The target was a START-like domain-containing protein: MSEKVQFTLEYEVKSSPRILYSFISEPNGLAQWFADEVHYRDQVYSFKWDDGEEKKAKKVLAKENKQIRFAWLDGDEGYYFDMEISKDELTNDVALIITDFSRQENLKDRQLIWDNQIDTLLSVVGA

The starting antibody Fv, numbered sequentially along each chain, was: VH: QITLKESGPTLVKPTQTLTLTCTFSGFSLNTADIGVSWIRQPPGKALEWLASILYNDYKFYNPSLKSRLTVTKDTSKNQVVLTMTNMDPVDTATYYCARGDQYILDYWGQGTLVTVSS VL: DIQMTQSPSSLSTSVGDRVTITCRASQDIYGFVAWYQQKPGKAPKLLIYDATKLQSGVASRFSGSGSGTDFTFTISSLQPEDVATYFCQQDRNTPLTFGQGTKLEIK

Here is the predicted structure of the unmutated complex.
Amino acid sequence: MSEKVQFTLEYEVKSSPRILYSFISEPNGLAQWFADEVHYRDQVYSFKWDDGEEKKAKKVLAKENKQIRFAWLDGDEGYYFDMEISKDELTNDVALIITDFSRQENLKDRQLIWDNQIDTLLSVVGA
Amino acid sequence: QITLKESGPTLVKPTQTLTLTCTFSGFSLNTADIGVSWIRQPPGKALEWLASILYNDYKFYNPSLKSRLTVTKDTSKNQVVLTMTNMDPVDTATYYCARGDQYILDYWGQGTLVTVSS
Amino acid sequence: DIQMTQSPSSLSTSVGDRVTITCRASQDIYGFVAWYQQKPGKAPKLLIYDATKLQSGVASRFSGSGSGTDFTFTISSLQPEDVATYFCQQDRNTPLTFGQGTKLEIK
Repeated sequence: MSEKVQFTLEYEVKSSPRILYSFISEPNGLAQWFADEVHYRDQVYSFKWDDGEEKKAKKVLAKENKQIRFAWLDGDEGYYFDMEISKDELTNDVALIITDFSRQENLKDRQLIWDNQIDTLLSVVGA
Repeated sequence: QITLKESGPTLVKPTQTLTLTCTFSGFSLNTADIGVSWIRQPPGKALEWLASILYNDYKFYNPSLKSRLTVTKDTSKNQVVLTMTNMDPVDTATYYCARGDQYILDYWGQGTLVTVSS
Repeated sequence: DIQMTQSPSSLSTSVGDRVTITCRASQDIYGFVAWYQQKPGKAPKLLIYDATKLQSGVASRFSGSGSGTDFTFTISSLQPEDVATYFCQQDRNTPLTFGQGTKLEIK
């Protein structure tokens, strides 16, 4: 009964778009903040966490230094997460925009998880 | 030189299934982030995206038409095939295939007009 | 779905004039817009991508600008061969969506 709803989060990042993109698009980069292990085999990303959770995805959108989207496999078909880099042309401020899906009752918990993951990302990119 | 060409019937009857083949050259669908999209344009009207298939076999469909559309590829033949079921006169349009380099449609086929009538 | 609203729907002007066409997205698409030229009976041709980047082989009189929801396409000095329909496309999300088009004619 619990359908997933789309939500969007925005984080300010003190990094160049190029450096930030490497951390959100490459298996070695993602493994430093998003998941504990990230493997890319046969055009499939596998994300593993220390609690035993594993999720698989295919990359379905990649715009260099701007955006990447991973579409979930394994029972979550039709859902994805998306990471987009926005640069303000006037201030040169860089933002990371997250689009994700969660059941309504879990939105606050999902946001907290993202907050913690992004805190790790900010420390590894030197923000 | 990148080229794409649509082929298939130009006249179908209502309720029939349309099958269109996009044959392309100058690129491979094995290249990361490359895809092929199908777009149609009814006479005098706006373009409408139908479906895309990516290098990794991921498929997208326009939600308004999803139950009627199937897209497949044969990388060895450099072909992408669109199947659209239950054709209706409102589906009369020019059908294009295009290369989608990260959803940017940088090379288009010439298009094929498909007329749906009794 | 992200809707693209294009303005004007048609435009008639003189050779050498500056032409401006706008697109508005129903939600923030940052800079993920492309502009196409379509001549009668022909397939669309990509002119501008990522809002501002000129496709290879495209004349420098064509340009694009904007971010967020408001985008502008410009021809700095209209040439006779520029008679066509122009349209925008967002590529932030599927379904990929197009503006309704702007028919450009010469007086």

All structures and binding effects here were computed, and none was measured.

The first candidate, heavy Q102N, was predicted to bind far more strongly than the starting design. The start had no reliable placement on the target, so there were no glutamine contacts to compare. With asparagine at this CDR-H3 position, the side chain hydrogen-bonded to the backbone of target A62 and lay against A62 and K63. Both residues carry an amide, but asparagine is a methylene shorter, which probably put that group at a suitable distance from the target strand. This candidate became the working design.

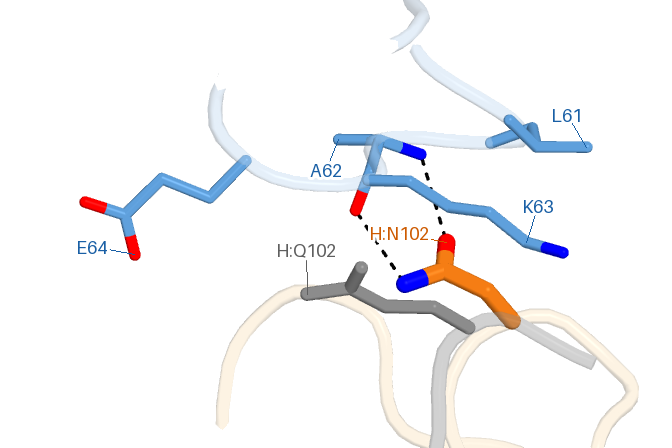
Heavy Q102N is shown with the old side chain in gray, the new one in orange, and target L61, A62, K63 and E64 in blue. Only one of the repeated predictions is pictured each time, with dashes for its possible hydrogen bonds; the text counts only contacts that most of the models share.

Light R92Q, in CDR-L3, made the antibody bind far worse in the prediction. The arginine had formed a salt bridge with target D82 and a hydrogen bond to T99, while its backbone bonded to target R69. With glutamine, the complex could no longer be placed with confidence. Glutamine can hydrogen-bond but lacks arginine's charge and reach, and that loss apparently outweighed any relief from removing a positive charge near R69. The working design kept light R92.

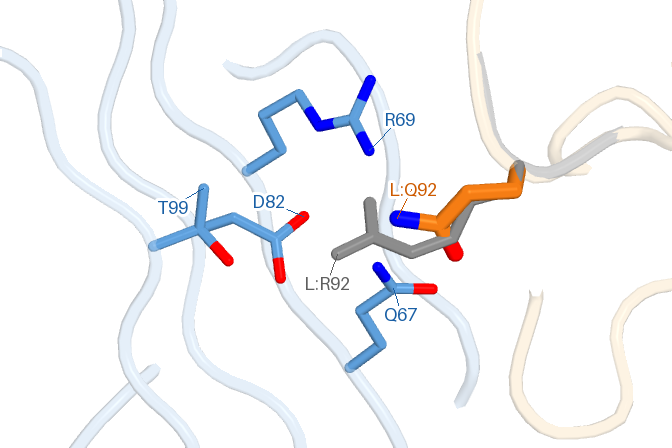
Light R92Q is laid onto the earlier design's pose, beside target Q67, R69, D82 and T99.

With light D50S, the modelled grip on the target loosened greatly. This CDR-L2 aspartate had made a salt bridge with target K63, and the serine variant had no dependable binding geometry. A short, neutral hydroxyl is a poor substitute for a carboxylate facing a lysine, so the charge pair was probably an important anchor. The change was dropped.

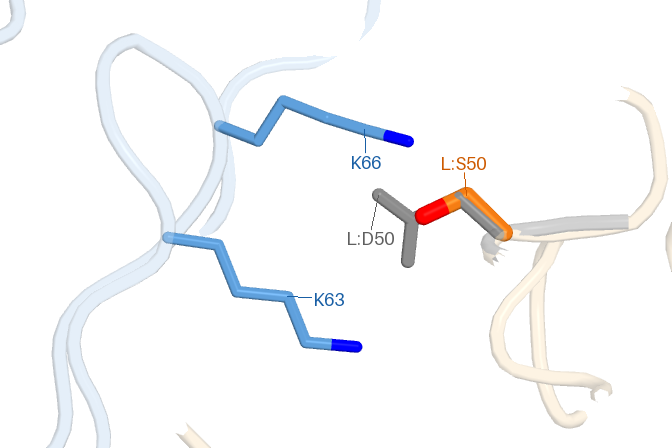
Light D50S is superimposed on the earlier design's pose, with target K63 and K66.

The predicted effect of light F32D on binding was strongly positive. In CDR-L1, the phenylalanine had rested against target K63, Q67 and E84, a very polar setting for an aromatic ring. Aspartate instead formed a salt bridge with K63, the lysine that light D50 also engaged. Some packing was lost, between heavy N102 and target A62 and between light Y30 and target E84 and I97, but better charge matching seems to have more than paid for it. Light F32D joined heavy Q102N in the working design.

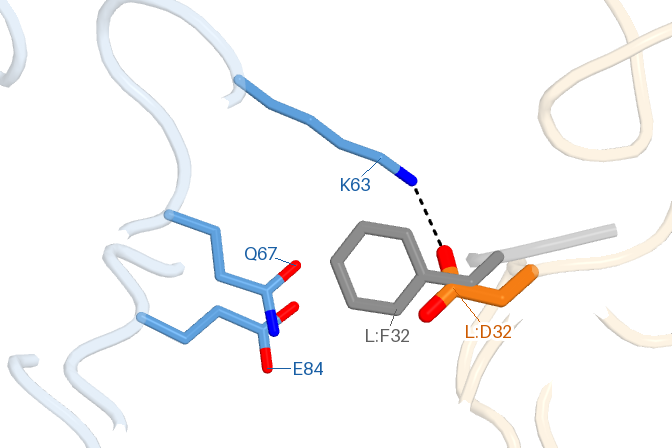
Light F32D is shown with target K63, Q67 and E84.

Per the model, heavy G100D probably left recognition of the target intact. Neither glycine nor aspartate at this CDR-H3 position kept up any contact with the target. The loop evidently had room for a side chain, but the new charge had no partner across the interface. The working design retained glycine.

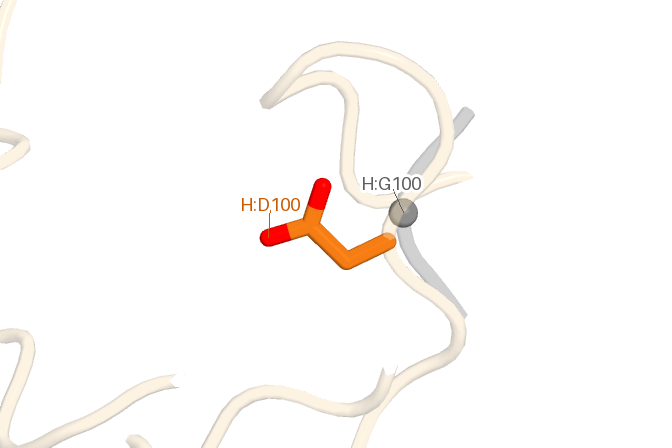
Heavy G100D is shown with no target residue close enough to be drawn.

The next change was light N93Q, in CDR-L3, and computed binding came out about the same. The asparagine had hydrogen-bonded to target R69, whereas the longer glutamine only grazed target Q6, R69 and Y80. Elsewhere, heavy N102 picked up packing against target L61. Either the hydrogen bond was worth little or the new packing offset its loss. The change was not carried forward.

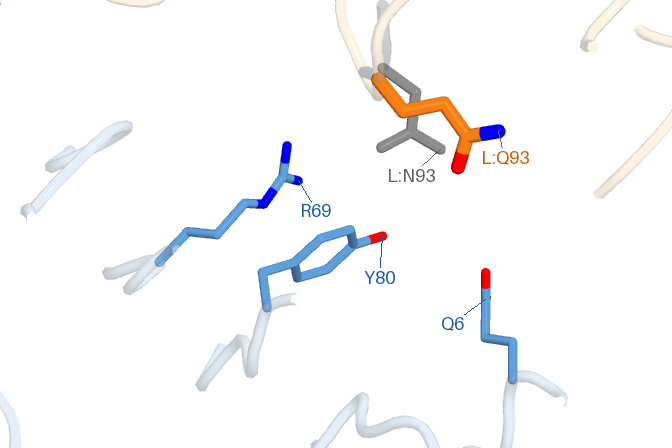
Light N93Q is shown beside target Q6, R69 and Y80.

The light N93M candidate was expected to bind about as strongly as the working design. Methionine also gave up the hydrogen bond to target R69 for glancing contact with Q6, R69 and Y80. Heavy N102 again gained contact with target L61, while light K53 came near the like-charged target K66. The result suggested that position 93 did not need an amide at all, and the working design stayed as it was.

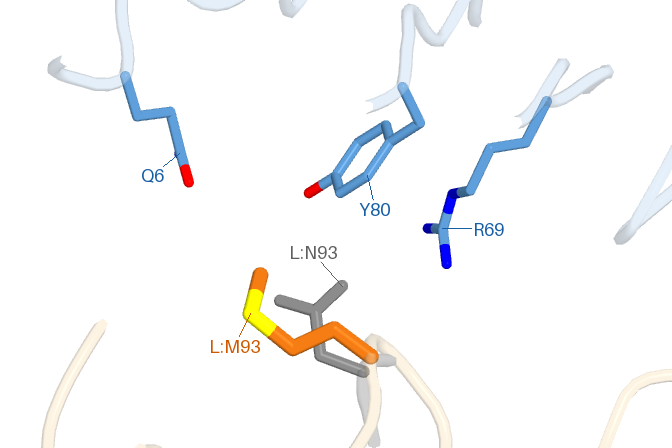
Light N93M is shown beside target Q6, R69 and Y80.

Heavy N56Q, in CDR-H2, made predicted binding much worse. The asparagine had nestled against target Q43 and K58, with a hydrogen bond from its backbone to K58 and another from its side chain to the backbone of target K59. The glutamine variant yielded no trustworthy pose. A backbone partner in a strand has little freedom to move, so the extra methylene probably pushed the amide out of register. This echoed the preference for the shorter amide at heavy 102, and heavy N56 stayed.

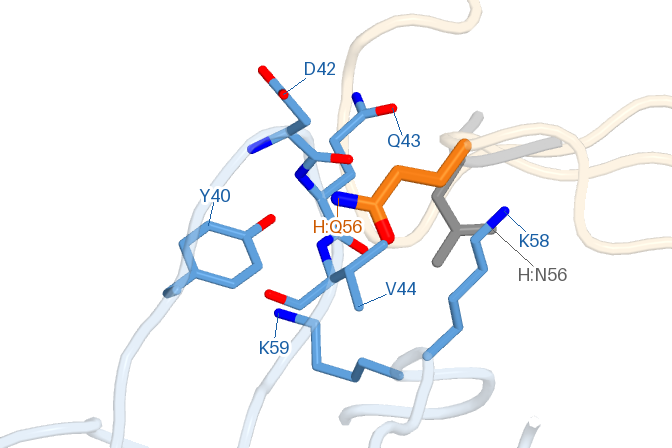
Heavy N56Q is laid onto the earlier design's pose, among target Y40, D42, Q43, V44, K58 and K59.

The computed grip of the light N93L candidate neither tightened nor loosened appreciably. Leucine could not make the asparagine's hydrogen bond to target R69 and merely brushed R69 and Y80. One like-charge approach appeared, between light K53 and target K66, and another disappeared, between light R92 and target R69. With glutamine, methionine and leucine all tolerated, this side chain appeared to contribute little. The asparagine was retained.

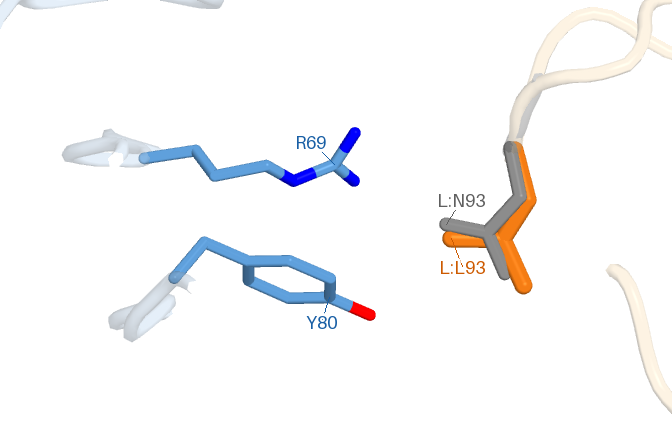
Light N93L is shown with target R69 and Y80.

Light D91W, in CDR-L3, had a negative effect on predicted binding. The aspartate had made only faint contact with target K63, while tryptophan pressed against both L61 and K63. Heavy Y103 gained packing on target V60 and light N93 gained a hydrogen bond to target Y80, but heavy N102 lost its packing against K63. The added contacts might have been expected to help, so the contacts alone did not explain the decline. Possibly the indole crowded the lysine, or the acid had helped electrostatically from a distance. The change was set aside.

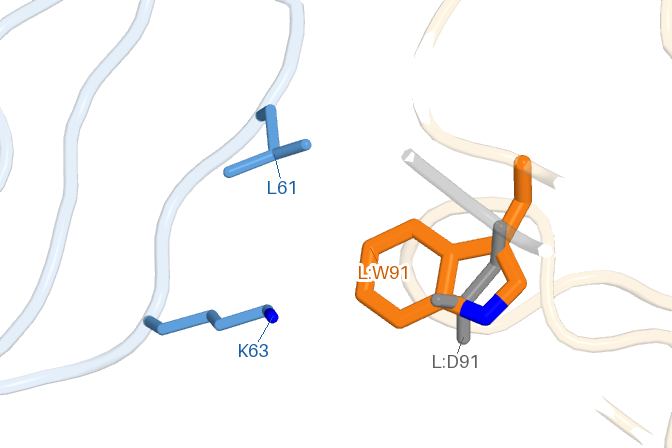
Light D91W is shown with target L61 and K63.

According to the model, light D32W probably impaired recognition of the target severely. The aspartate's salt bridge with target K63 gave way to packing against K63 and K66 and a hydrogen bond to Q67. Heavy N102 regained its packing on target A62, as did light Y30 on target E84, and light K53 came close to the positive target K66. Both phenylalanine and tryptophan had now fared far worse than aspartate here, which suggested that pairing with K63 mattered more than covering surface. Light D32 remained.

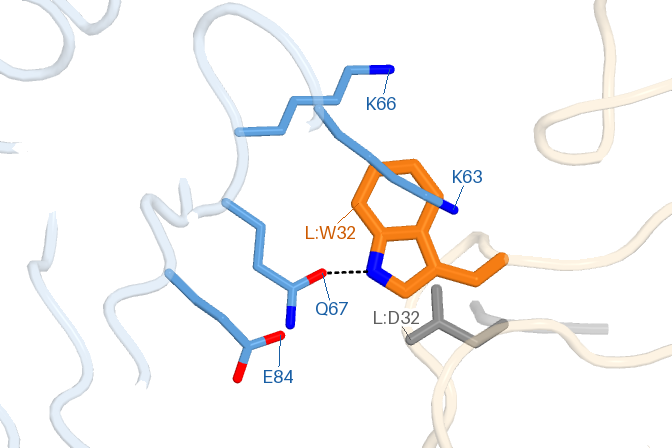
Light D32W is shown among target K63, K66, Q67 and E84.

Another change, light Y30R in CDR-L1, brought an improvement in predicted binding. In the working design, the tyrosine had only skimmed target E84 and I97. Arginine lay against E84 and formed a salt bridge with it. Heavy Y103 also gained packing on target V60, and light R92 was no longer close to the like charge of target R69. Turning a marginal contact into a charge pair was the likeliest source of the gain, though these other shifts may have helped. The change entered the working design.

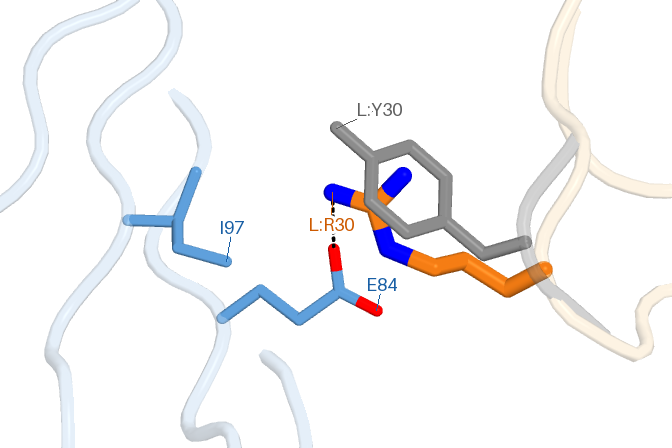
Light Y30R is shown with target E84 and I97.

The heavy L54V candidate was predicted to bind less strongly than this updated working design. The CDR-H2 leucine had packed against target V60, but valine made no lasting target contact, and heavy Y103 lost its packing on V60 as well. Being a carbon shorter, valine probably could not reach far enough to complete this small hydrophobic cluster. Leucine was kept.

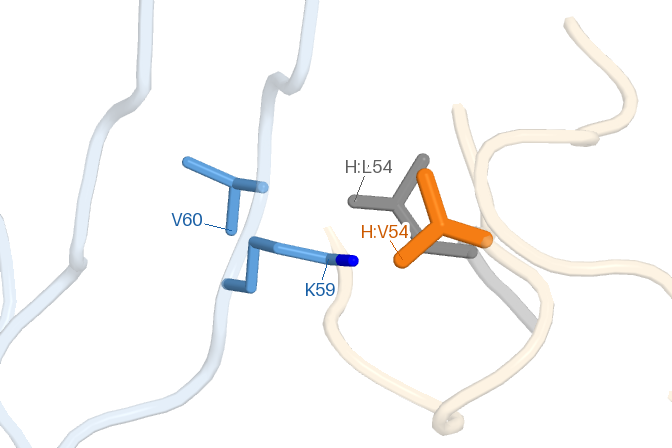
Heavy L54V is shown beside target K59 and V60.

Heavy L54I made the antibody bind much the same in the prediction. Isoleucine sat against target V60 as leucine had. Since isoleucine is beta-branched like valine, the valine's shortfall looked more like a matter of size than of branching. The working design again kept leucine.

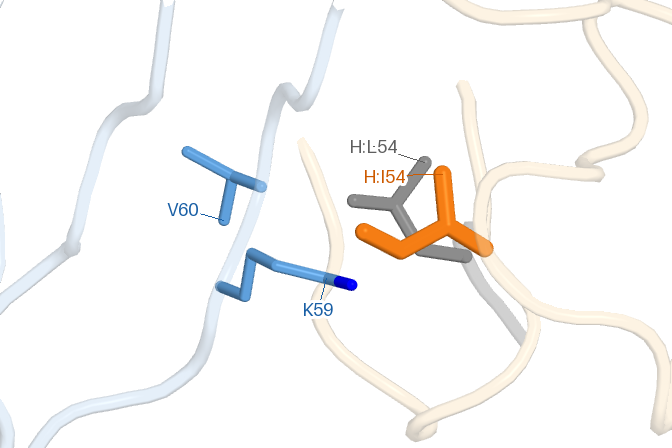
Heavy L54I is shown beside target K59 and V60.

The best design overall carried heavy Q102N, light F32D and light Y30R. It had a confidently modelled interface and was predicted to bind far better than the start. Its sequence was: VH: QITLKESGPTLVKPTQTLTLTCTFSGFSLNTADIGVSWIRQPPGKALEWLASILYNDYKFYNPSLKSRLTVTKDTSKNQVVLTMTNMDPVDTATYYCARGDNYILDYWGQGTLVTVSS VL: DIQMTQSPSSLSTSVGDRVTITCRASQDIRGDVAWYQQKPGKAPKLLIYDATKLQSGVASRFSGSGSGTDFTFTISSLQPEDVATYFCQQDRNTPLTFGQGTKLEIK

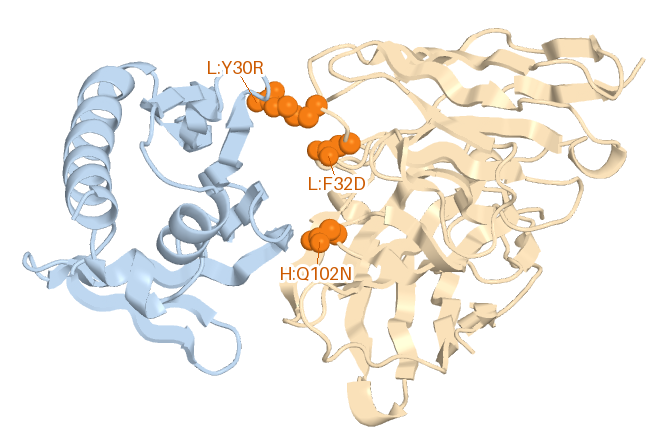
The whole final complex is shown with the target in pale blue, the binder in pale orange, and the side chains that differ from the start as orange spheres.

Taken together, the predictions favored a binder that matched the target's charges with its light chain and followed the target's K58 to K63 strand with its heavy chain. On the light side, that meant aspartates at 32 and 50 around target K63, and arginines at 30 and 92, both of which paired with target E84 in the final model. On the heavy side, it meant short amides, N56 and N102, bonding to the backbone of target K59 and A62, plus leucine or isoleucine at 54 against target V60.

Other heavy positions supported the modelled interface but were never varied. D33 paired with target K59, Y55 lay against target Q43, and Y58, F60 and Y103 gathered around target V60, with Y103 also bonding to its backbone. Light 93 and heavy 100 tolerated the changes tried without benefiting from them.

The predictions argued against neutralizing light D50 or R92, lengthening either heavy asparagine to glutamine, or shrinking heavy 54 to valine. They also disfavored bulky aromatics at light 32 or 91, where a small acid near target K63 did better even though the rings offered more packing.